Scientist: The target is a cyclophilin-like domain-containing protein from Burkholderiales, and the binder is a 63-residue minibinder.

Target sequence: MNTLKIRLTVNGKTVIATLADNPTARDFHSLLPLTLTLDDYAATEKISYLPRKLFKDGAPAGIDPSVGDIAYYAPWGNLAIFYKDFGYSNGLIKLGTIDSGLEALKVTGSVKVRIESIGD

Starting design: QREMTEEEMVELFMELAKLPPEEAVEAAVEKILENFDPEGMTEEELRAMIWRDLWHAEIKLNQ

Co-folded model of the target and the binder:
Amino acid sequence: MNTLKIRLTVNGKTVIATLADNPTARDFHSLLPLTLTLDDYAATEKISYLPRKLFKDGAPAGIDPSVGDIAYYAPWGNLAIFYKDFGYSNGLIKLGTIDSGLEALKVTGSVKVRIESIGD
Amino acid sequence: QREMTEEEMVELFMELAKLPPEEAVEAAVEKILENFDPEGMTEEELRAMIWRDLWHAEIKLNQ
Repeated sequence: MNTLKIRLTVNGKTVIATLADNPTARDFHSLLPLTLTLDDYAATEKISYLPRKLFKDGAPAGIDPSVGDIAYYAPWGNLAIFYKDFGYSNGLIKLGTIDSGLEALKVTGSVKVRIESIGD
Repeated sequence: QREMTEEEMVELFMELAKLPPEEAVEAAVEKILENFDPEGMTEEELRAMIWRDLWHAEIKLNQ
């Protein structure tokens, strides 16, 4: 299976992530490119609402995200990027994991991000 | 798994977010325990999930 990679550009800094091999992550990939404003929640995650709900059939009930995980929170339809541990959350679906550059997201407050597929 | 759908959960939190925060949290705890077995989730994790959902609800109410 081919690995899908994405690039997030944050204040001119590059973050690289690998998408998970699941239908929800593929649906997220189909929305790219996106420009989003990420808001900070609880100093643990960056959050932005997506322009539509993602496909979620067959997804587990929830996950306990690791630092660097990119997830979709199904009840509210948002992207969530974790930079600290939070704990198990029902309704989270893993979209991928950051490979490098996570530190660009470790700032308090809102940041604008451009998200693009890598692999043209 | 509980009977409440995602849409019903969102609607619940939209109503609860109209209350003062501490009151909303306690009402949410009560409602979730009525309808959901939080097996494997600590009280701290349950309350953290509730705060996240209330935060989302407040944003949606202000849009």

How does this design sit on the target?

Colleague: Every structure and binding outcome we discuss is computed, and none is measured. The binder's third helix lies against a largely aromatic surface formed by target Tyr41, Ile47, Tyr49, Tyr73, Trp76 and Phe86. Its first helix covers target Pro75 and Trp76 and reaches target Lys56, while binder Met41, in a loop, rests on target Tyr88. Each trial mutates the best design so far, the parent, and is compared with it.

Scientist: The first trial combines Met14→Val and His56→Arg. Is that variant worse at binding than the parent?

Colleague: Yes, it is predicted to be far worse. In the parent, Met14 on the first helix touches target Trp76. Binder His56, on the third helix, nestles among target Ile47, Tyr49, Tyr73, Trp76 and Asn78 and hydrogen-bonds to Tyr49. The variant has no reliable bound position. A long, charged arginine may fit poorly where a compact ring sat, but the effects of the two mutations cannot be separated.

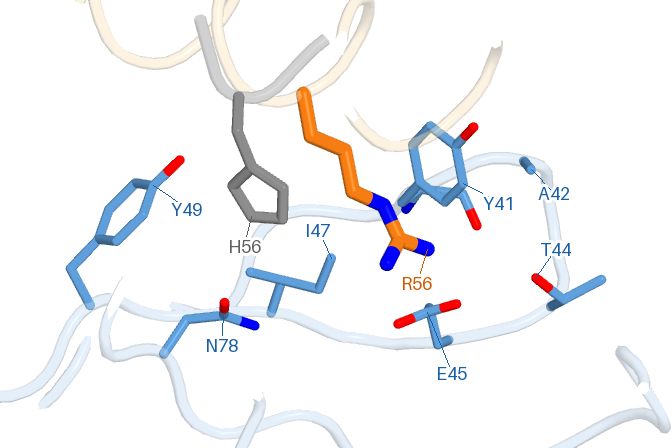
His56→Arg overlaid on the parent's pose, with the old side chain gray, the new one orange, and target residues including Ile47, Tyr49 and Asn78 blue. Dashes in these pictures mark polar contacts in a single prediction; only those that persist from model to model count as bonds in the text.

Scientist: Explain what His56→Tyr alone does to binding.

Colleague: It severely impairs predicted binding, and the binder can no longer be placed with confidence. Tyrosine keeps an aromatic ring and can hydrogen-bond, so those properties are apparently not enough. It may be too long for the space between the target's rings.

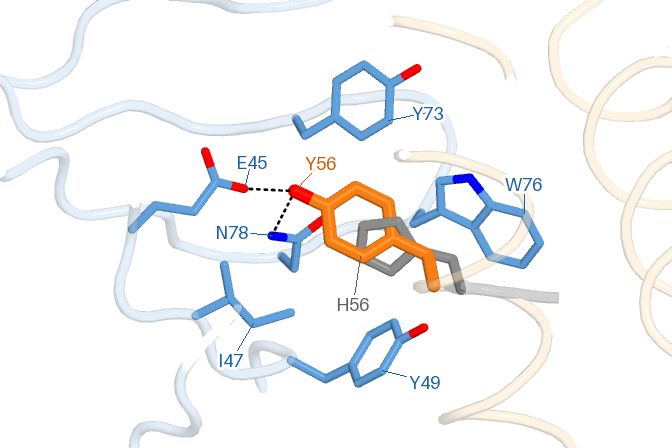
His56→Tyr among target Ile47, Tyr49, Tyr73, Trp76 and Asn78.

Scientist: Is binding preserved, improved or reduced following Met14→Trp with His56→Ser?

Colleague: Greatly reduced, in the prediction, with no dependable pose. Serine would probably leave much of the histidine's niche empty, and tryptophan might crowd target Trp76. Either or both could be responsible.

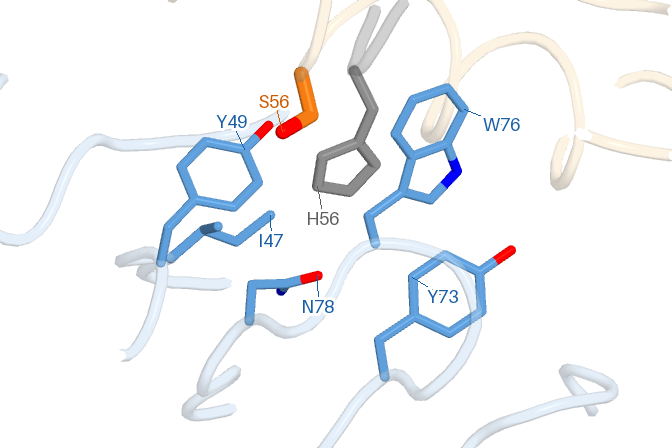
His56→Ser overlaid on the parent's pose, with target Ile47, Tyr49, Tyr73, Trp76 and Asn78.

Scientist: Is the Val10→Ala variant worse than the parent?

Colleague: Yes, its computed binding is far worse. Binder Val10, on the first helix, sits against target Pro75 and Trp76, and with alanine no convincing complex emerges. Only two methyl groups are removed, which suggests that close hydrophobic packing on those rings helps seat the helix.

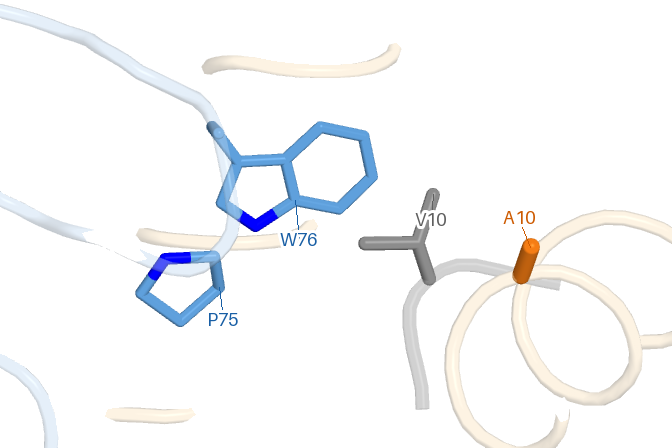
Val10→Ala overlaid on the parent's pose, beside target Pro75 and Trp76.

Scientist: What does Glu6→Asp do to binding?

Colleague: It enhances predicted binding, and this variant becomes the parent. Binder Glu6, near the start of the first helix, forms a salt bridge with target Lys56 and lies against that lysine, Ala74 and Pro75. Aspartate keeps the salt bridge and the Pro75 contact but gives up the other packing. Being shorter, it may lose less freedom of movement when it pairs with the lysine, though the contacts alone don't explain the gain.

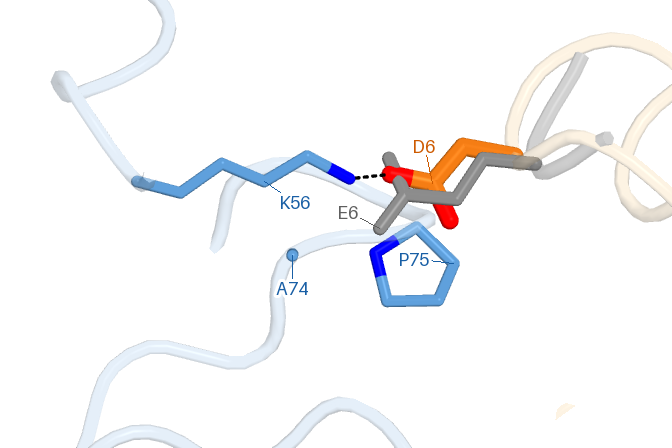
Glu6→Asp with target Lys56, Ala74 and Pro75.

Scientist: Following Glu3→Lys and Trp51→Lys, is binding preserved, improved or reduced?

Colleague: Improved, as modelled, and both mutations carry forward. Binder Glu3, in a loop, has no stable contact, and its replacement only grazes target Ala61. On the third helix, position 51 just brushes target Tyr41 with either side chain. Elsewhere, binder Glu39 gains packing and a hydrogen bond with target Asn90. The pair makes a very acidic binder less negative, which might help, but neither mutation can be credited alone.

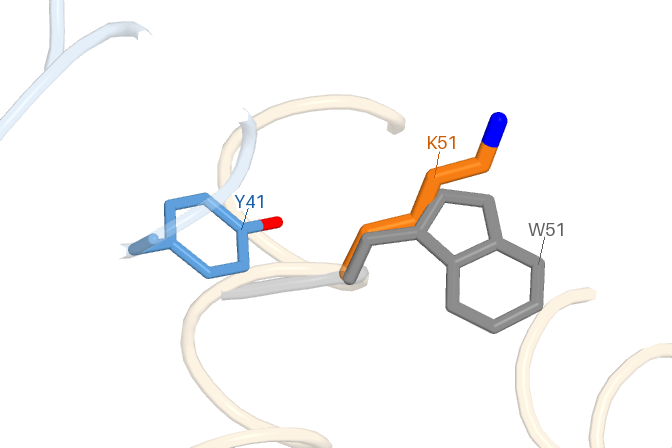
Trp51→Lys near target Tyr41.

Scientist: Does Arg52→Leu bind worse than this parent?

Colleague: No, they are predicted to be comparable, so the parent stays. Binder Arg52, on the third helix, makes a salt bridge with target Glu45 and a hydrogen bond with target Ser89. Leucine loses those but retains the backbone hydrogen bond to target Tyr41 and the packing against target Tyr41, Tyr73 and Phe86. Covering those rings seems to matter more than carrying a charge.

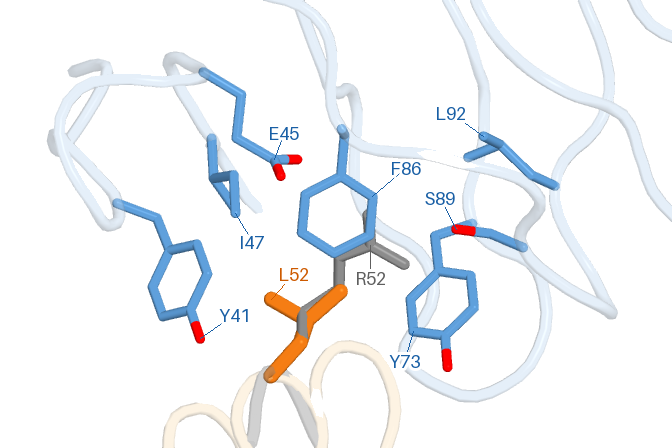
Arg52→Leu with target Tyr41, Glu45, Tyr73, Phe86 and Ser89.

Scientist: Explain the effect of Trp55→Lys.

Colleague: It impairs modelled binding. Binder Trp55, on the third helix, spans target Tyr41 and Ile47, whereas lysine reaches only the tyrosine. A slender, charged chain is probably a poor substitute for a broad ring on this hydrophobic patch. The binder's loop also loses packing, from Glu39 to target Asn90 and from Met41 to target Tyr88 and Asn90.

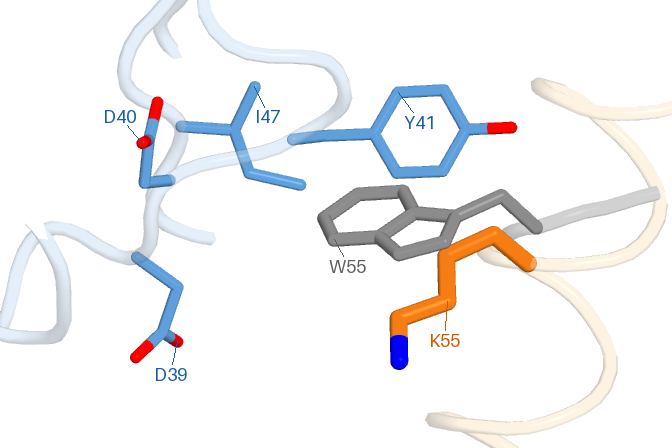
Trp55→Lys with target Asp39, Asp40, Tyr41 and Ile47.

Scientist: Is binding preserved, improved or reduced by Pro38→Leu with Glu39→Ser?

Colleague: Preserved, by prediction, and the parent is retained. In its loop, Pro38 skims target Asn90 and Glu39 hydrogen-bonds to it. Neither replacement holds a steady contact. Binder Met41 also leaves target Asn90, and binder Glu45 comes near the similarly charged target Asp64. The glutamate's hold on Asn90 therefore looks dispensable here.

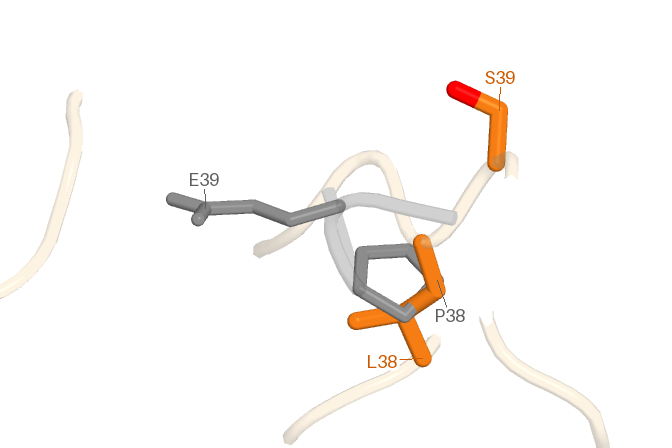
Pro38→Leu and Glu39→Ser, with the parent overlaid on the new pose and no target residue close enough to draw.

Scientist: Is the variant with Phe13→Met and Glu39→Pro worse than the parent?

Colleague: No, it is predicted to bind better, and it becomes the parent. On the first helix, Met13 lies against target Trp76, as the phenylalanine does. Binder Pro39 hydrogen-bonds to target Asn90 through the backbone. Relative to the previous parent, binder Met9 gains contact with target Trp76, binder Val10 with target Pro75, and binder Met41 with target Ser89. Flexible methionine may let the helix settle, and proline may steady the loop, but their shares are unknown.

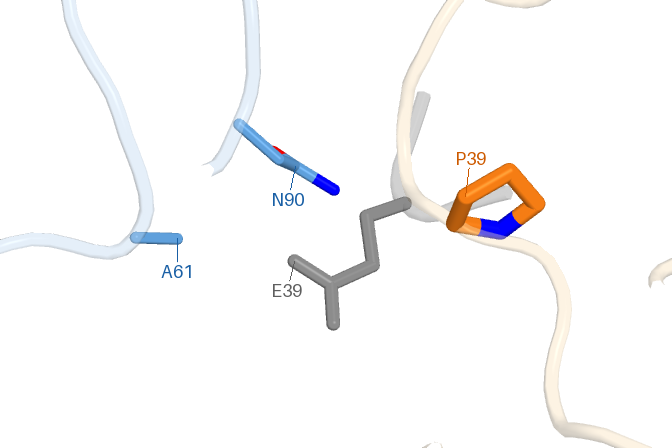
Glu39→Pro with target Ala61 and Asn90.

Scientist: What does Trp55→Lys do in this parent?

Colleague: It sharply impairs predicted binding. Lysine again keeps target Tyr41 and loses target Ile47. Binder Pro39 loses its hydrogen bond, and binder Met41 parts from target Ser89 and Asn90. A similar pattern in two backgrounds suggests that the tryptophan helps hold the whole binder in position.

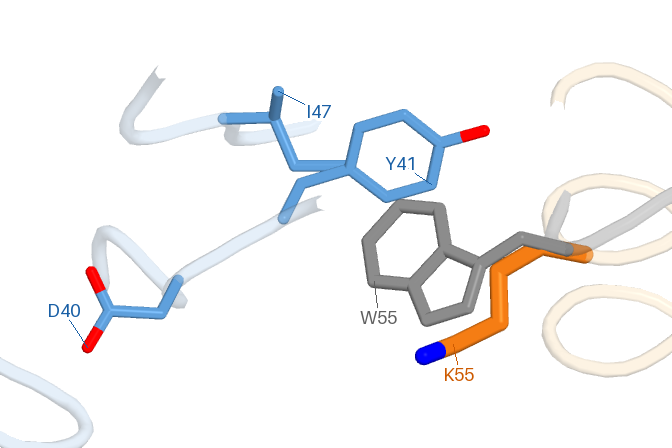
Trp55→Lys beside target Asp40, Tyr41 and Ile47.

Scientist: Is binding preserved, improved or reduced after Met41→Leu?

Colleague: Reduced, in the model. The parent's Met41 stretches along target Tyr88, Ser89 and Asn90, while leucine touches only Tyr88. Hydrogen bonds from binder Pro39 to target Asn90 and from binder Arg52 to target Tyr73 also disappear. Both side chains are hydrophobic, so methionine's longer, unbranched shape is the likely advantage.

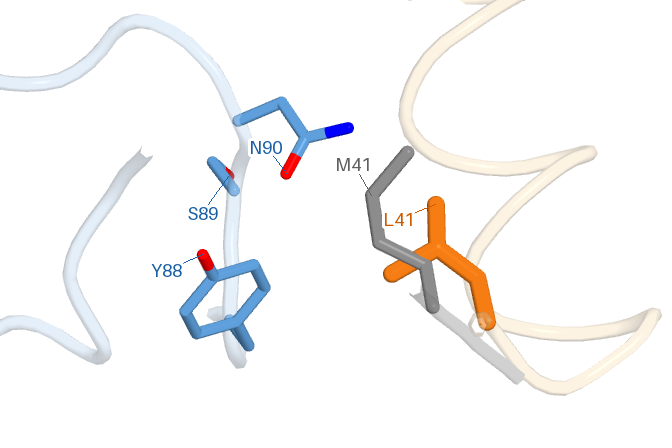
Met41→Leu with target Tyr88, Ser89 and Asn90.

Scientist: Do Lys51→Ile and Asp53→Asn together make binding worse?

Colleague: Yes, far worse by prediction. Binder position 51 remains at the fringe of target Tyr41. Binder Asp53, on the third helix, hydrogen-bonds to target Tyr73 and Trp76, and asparagine keeps those bonds. The losses lie elsewhere: binder Met9 and Met13 leave target Trp76, and binder Pro39 loses its bond to target Asn90. A charged carboxylate may be the better hydrogen-bond acceptor, but the local contacts don't explain the drop, and isoleucine could contribute.

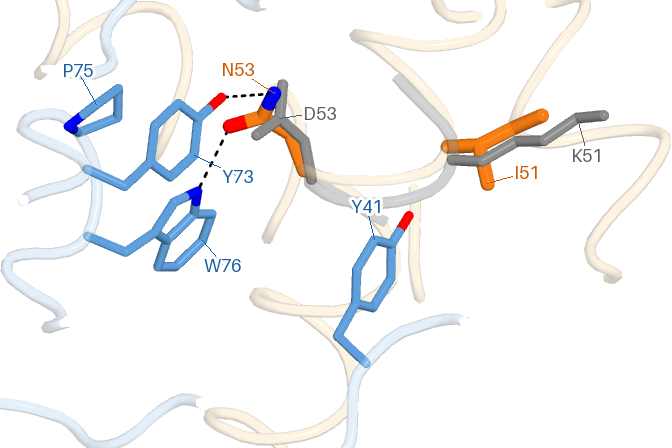
Asp53→Asn and Lys51→Ile with target Tyr41, Tyr73, Pro75 and Trp76.

Scientist: Explain what Asp53→Lys with His56→Trp does.

Colleague: It badly impairs computed binding and leaves no trustworthy pose. Lysine's side chain cannot accept hydrogen bonds from target Tyr73 and Trp76 as aspartate can, and tryptophan is much bulkier than histidine. Either could plausibly unseat the third helix.

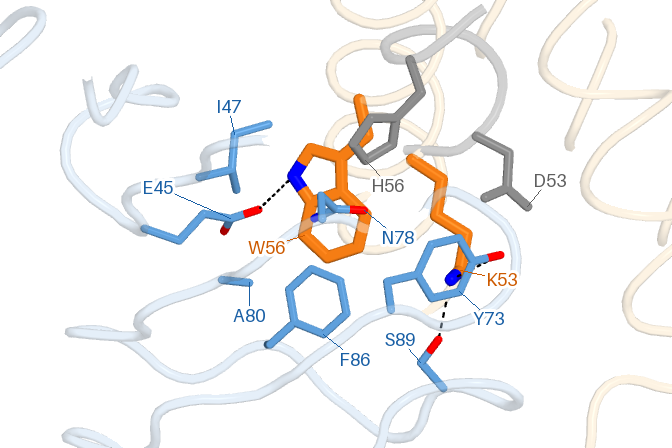
His56→Trp and Asp53→Lys with target residues including Glu45, Ile47, Tyr73 and Asn78.

Scientist: With His56→Val, is binding preserved, improved or reduced?

Colleague: Predicted binding is greatly reduced. Valine touches target Tyr49 and Trp76 and makes a backbone hydrogen bond with Tyr49, but misses target Ile47, Tyr73 and Asn78. Binder Arg52 gains packing with target Glu45, and binder Ile59 with target Asp39 and Tyr49, while the binder's loop loses contacts along target Tyr88 to Asn90. The binder appears to shift when the histidine's niche is underfilled.

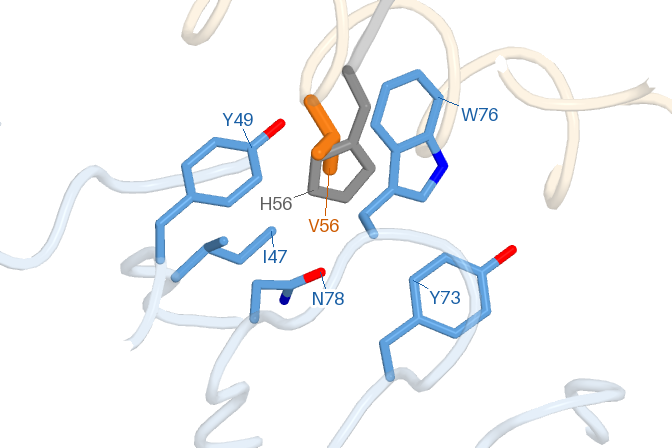
His56→Val among target Ile47, Tyr49, Tyr73, Trp76 and Asn78.

Scientist: Is a binder carrying Glu45→Leu and Asp53→Ala worse than the parent?

Colleague: Yes, it is expected to bind far worse, and its placement is uncertain. Binder Glu45 only brushes target Tyr88, whereas alanine at position 53 removes the group that bonds to target Tyr73 and Trp76. That makes Asp53→Ala the likelier cause, although this trial does not isolate it.

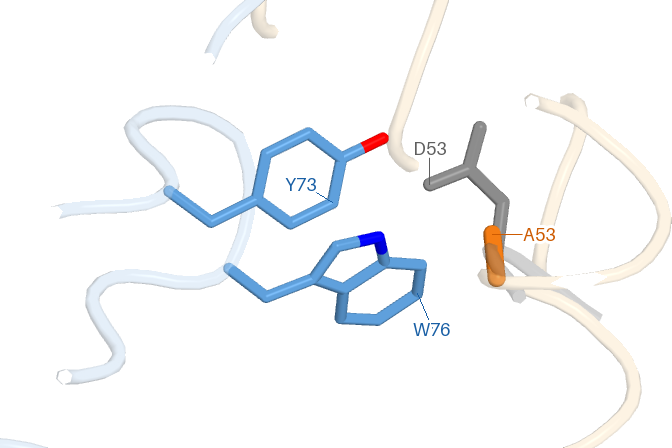
Asp53→Ala overlaid on the parent's pose, with target Tyr73 and Trp76.

Scientist: What do Asp6→Leu and Ala48→Gly do to binding?

Colleague: They impair it, according to the prediction. Leucine keeps target Pro75 and reaches target Gly91, but gives up the salt bridge to target Lys56. Binder Ala48 lightly touches target Phe86, and glycine skims both that ring and target Tyr41. Binder Met9, Pro39 and Met41 also lose contacts. The missing charge pair could be responsible, as could glycine loosening the third helix.

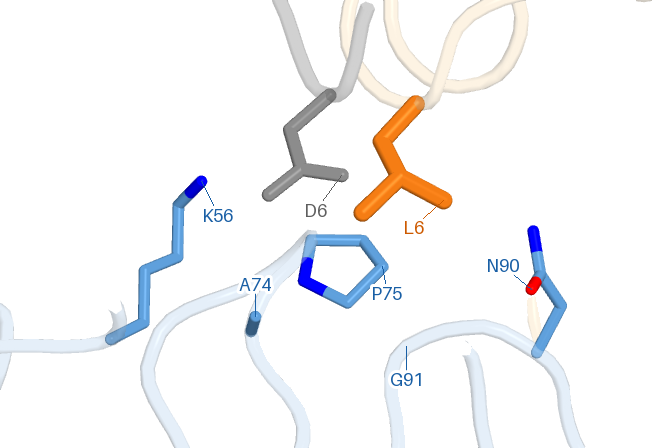
Asp6→Leu with target Lys56, Ala74, Pro75, Asn90 and Gly91.

Scientist: Is binding preserved, improved or reduced following Val10→Leu with His56→Arg?

Colleague: Heavily reduced, as computed, with no reliable bound arrangement. Leucine may be too large against target Pro75 and Trp76, but arginine may again be a poor match for the histidine's niche. This pair therefore says little about leucine itself.

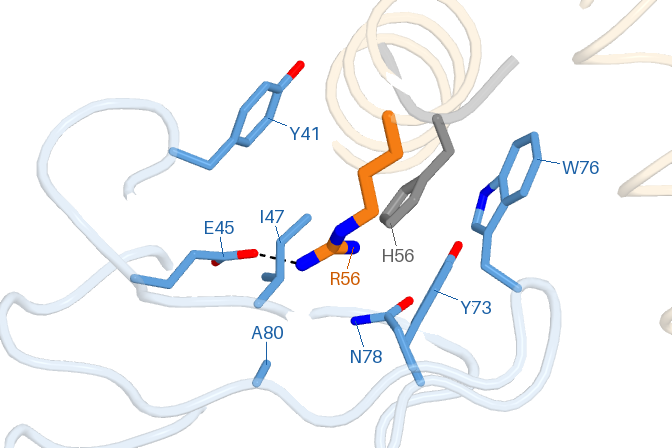
His56→Arg with target residues including Glu45, Ile47, Tyr73, Trp76 and Asn78.

Scientist: Which design ranks best overall?

Colleague: The one carrying Glu3→Lys, Glu6→Asp, Phe13→Met, Glu39→Pro and Trp51→Lys. It is predicted to bind far better than the start, with a confidently modelled interface.

Its sequence: QRKMTDEEMVELMMELAKLPPEEAVEAAVEKILENFDPPGMTEEELRAMIKRDLWHAEIKLNQ

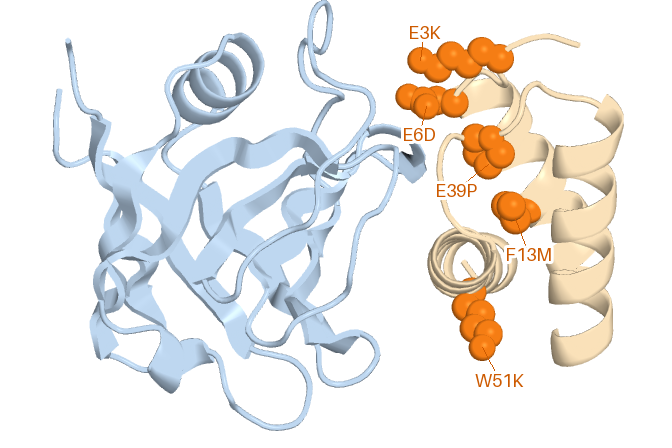
The whole final complex, with the target pale blue, the binder pale orange, and side chains that differ from the start as orange spheres.

Scientist: So what does this target want from a binder?

Colleague: The predictions favor a close fit around its exposed aromatic rings. On the binder's third helix, they favor histidine at 56, where both the larger tyrosine and the smaller valine fare far worse, and tryptophan at 55 to span target Tyr41 and Ile47. Aspartate at 53 suits target Tyr73 and Trp76, though the evidence comes from paired mutations. Binder position 52 can cover its neighbouring rings with either arginine or leucine.

On the first helix, they favor hydrophobic side chains around target Pro75 and Trp76, with valine at 10 and, in the best design, methionines at 9, 13 and 14. A short acidic residue at 6 pairs with target Lys56. In the binder's loop, methionine at 41 follows target Tyr88 to Asn90, while positions 38 and 39 appear more tolerant.

They argue against replacing binder His56, trimming Val10 to alanine, putting lysine at 55 or swapping Met41 for leucine, and, less certainly, against removing the negative charge at binder position 6 or 53.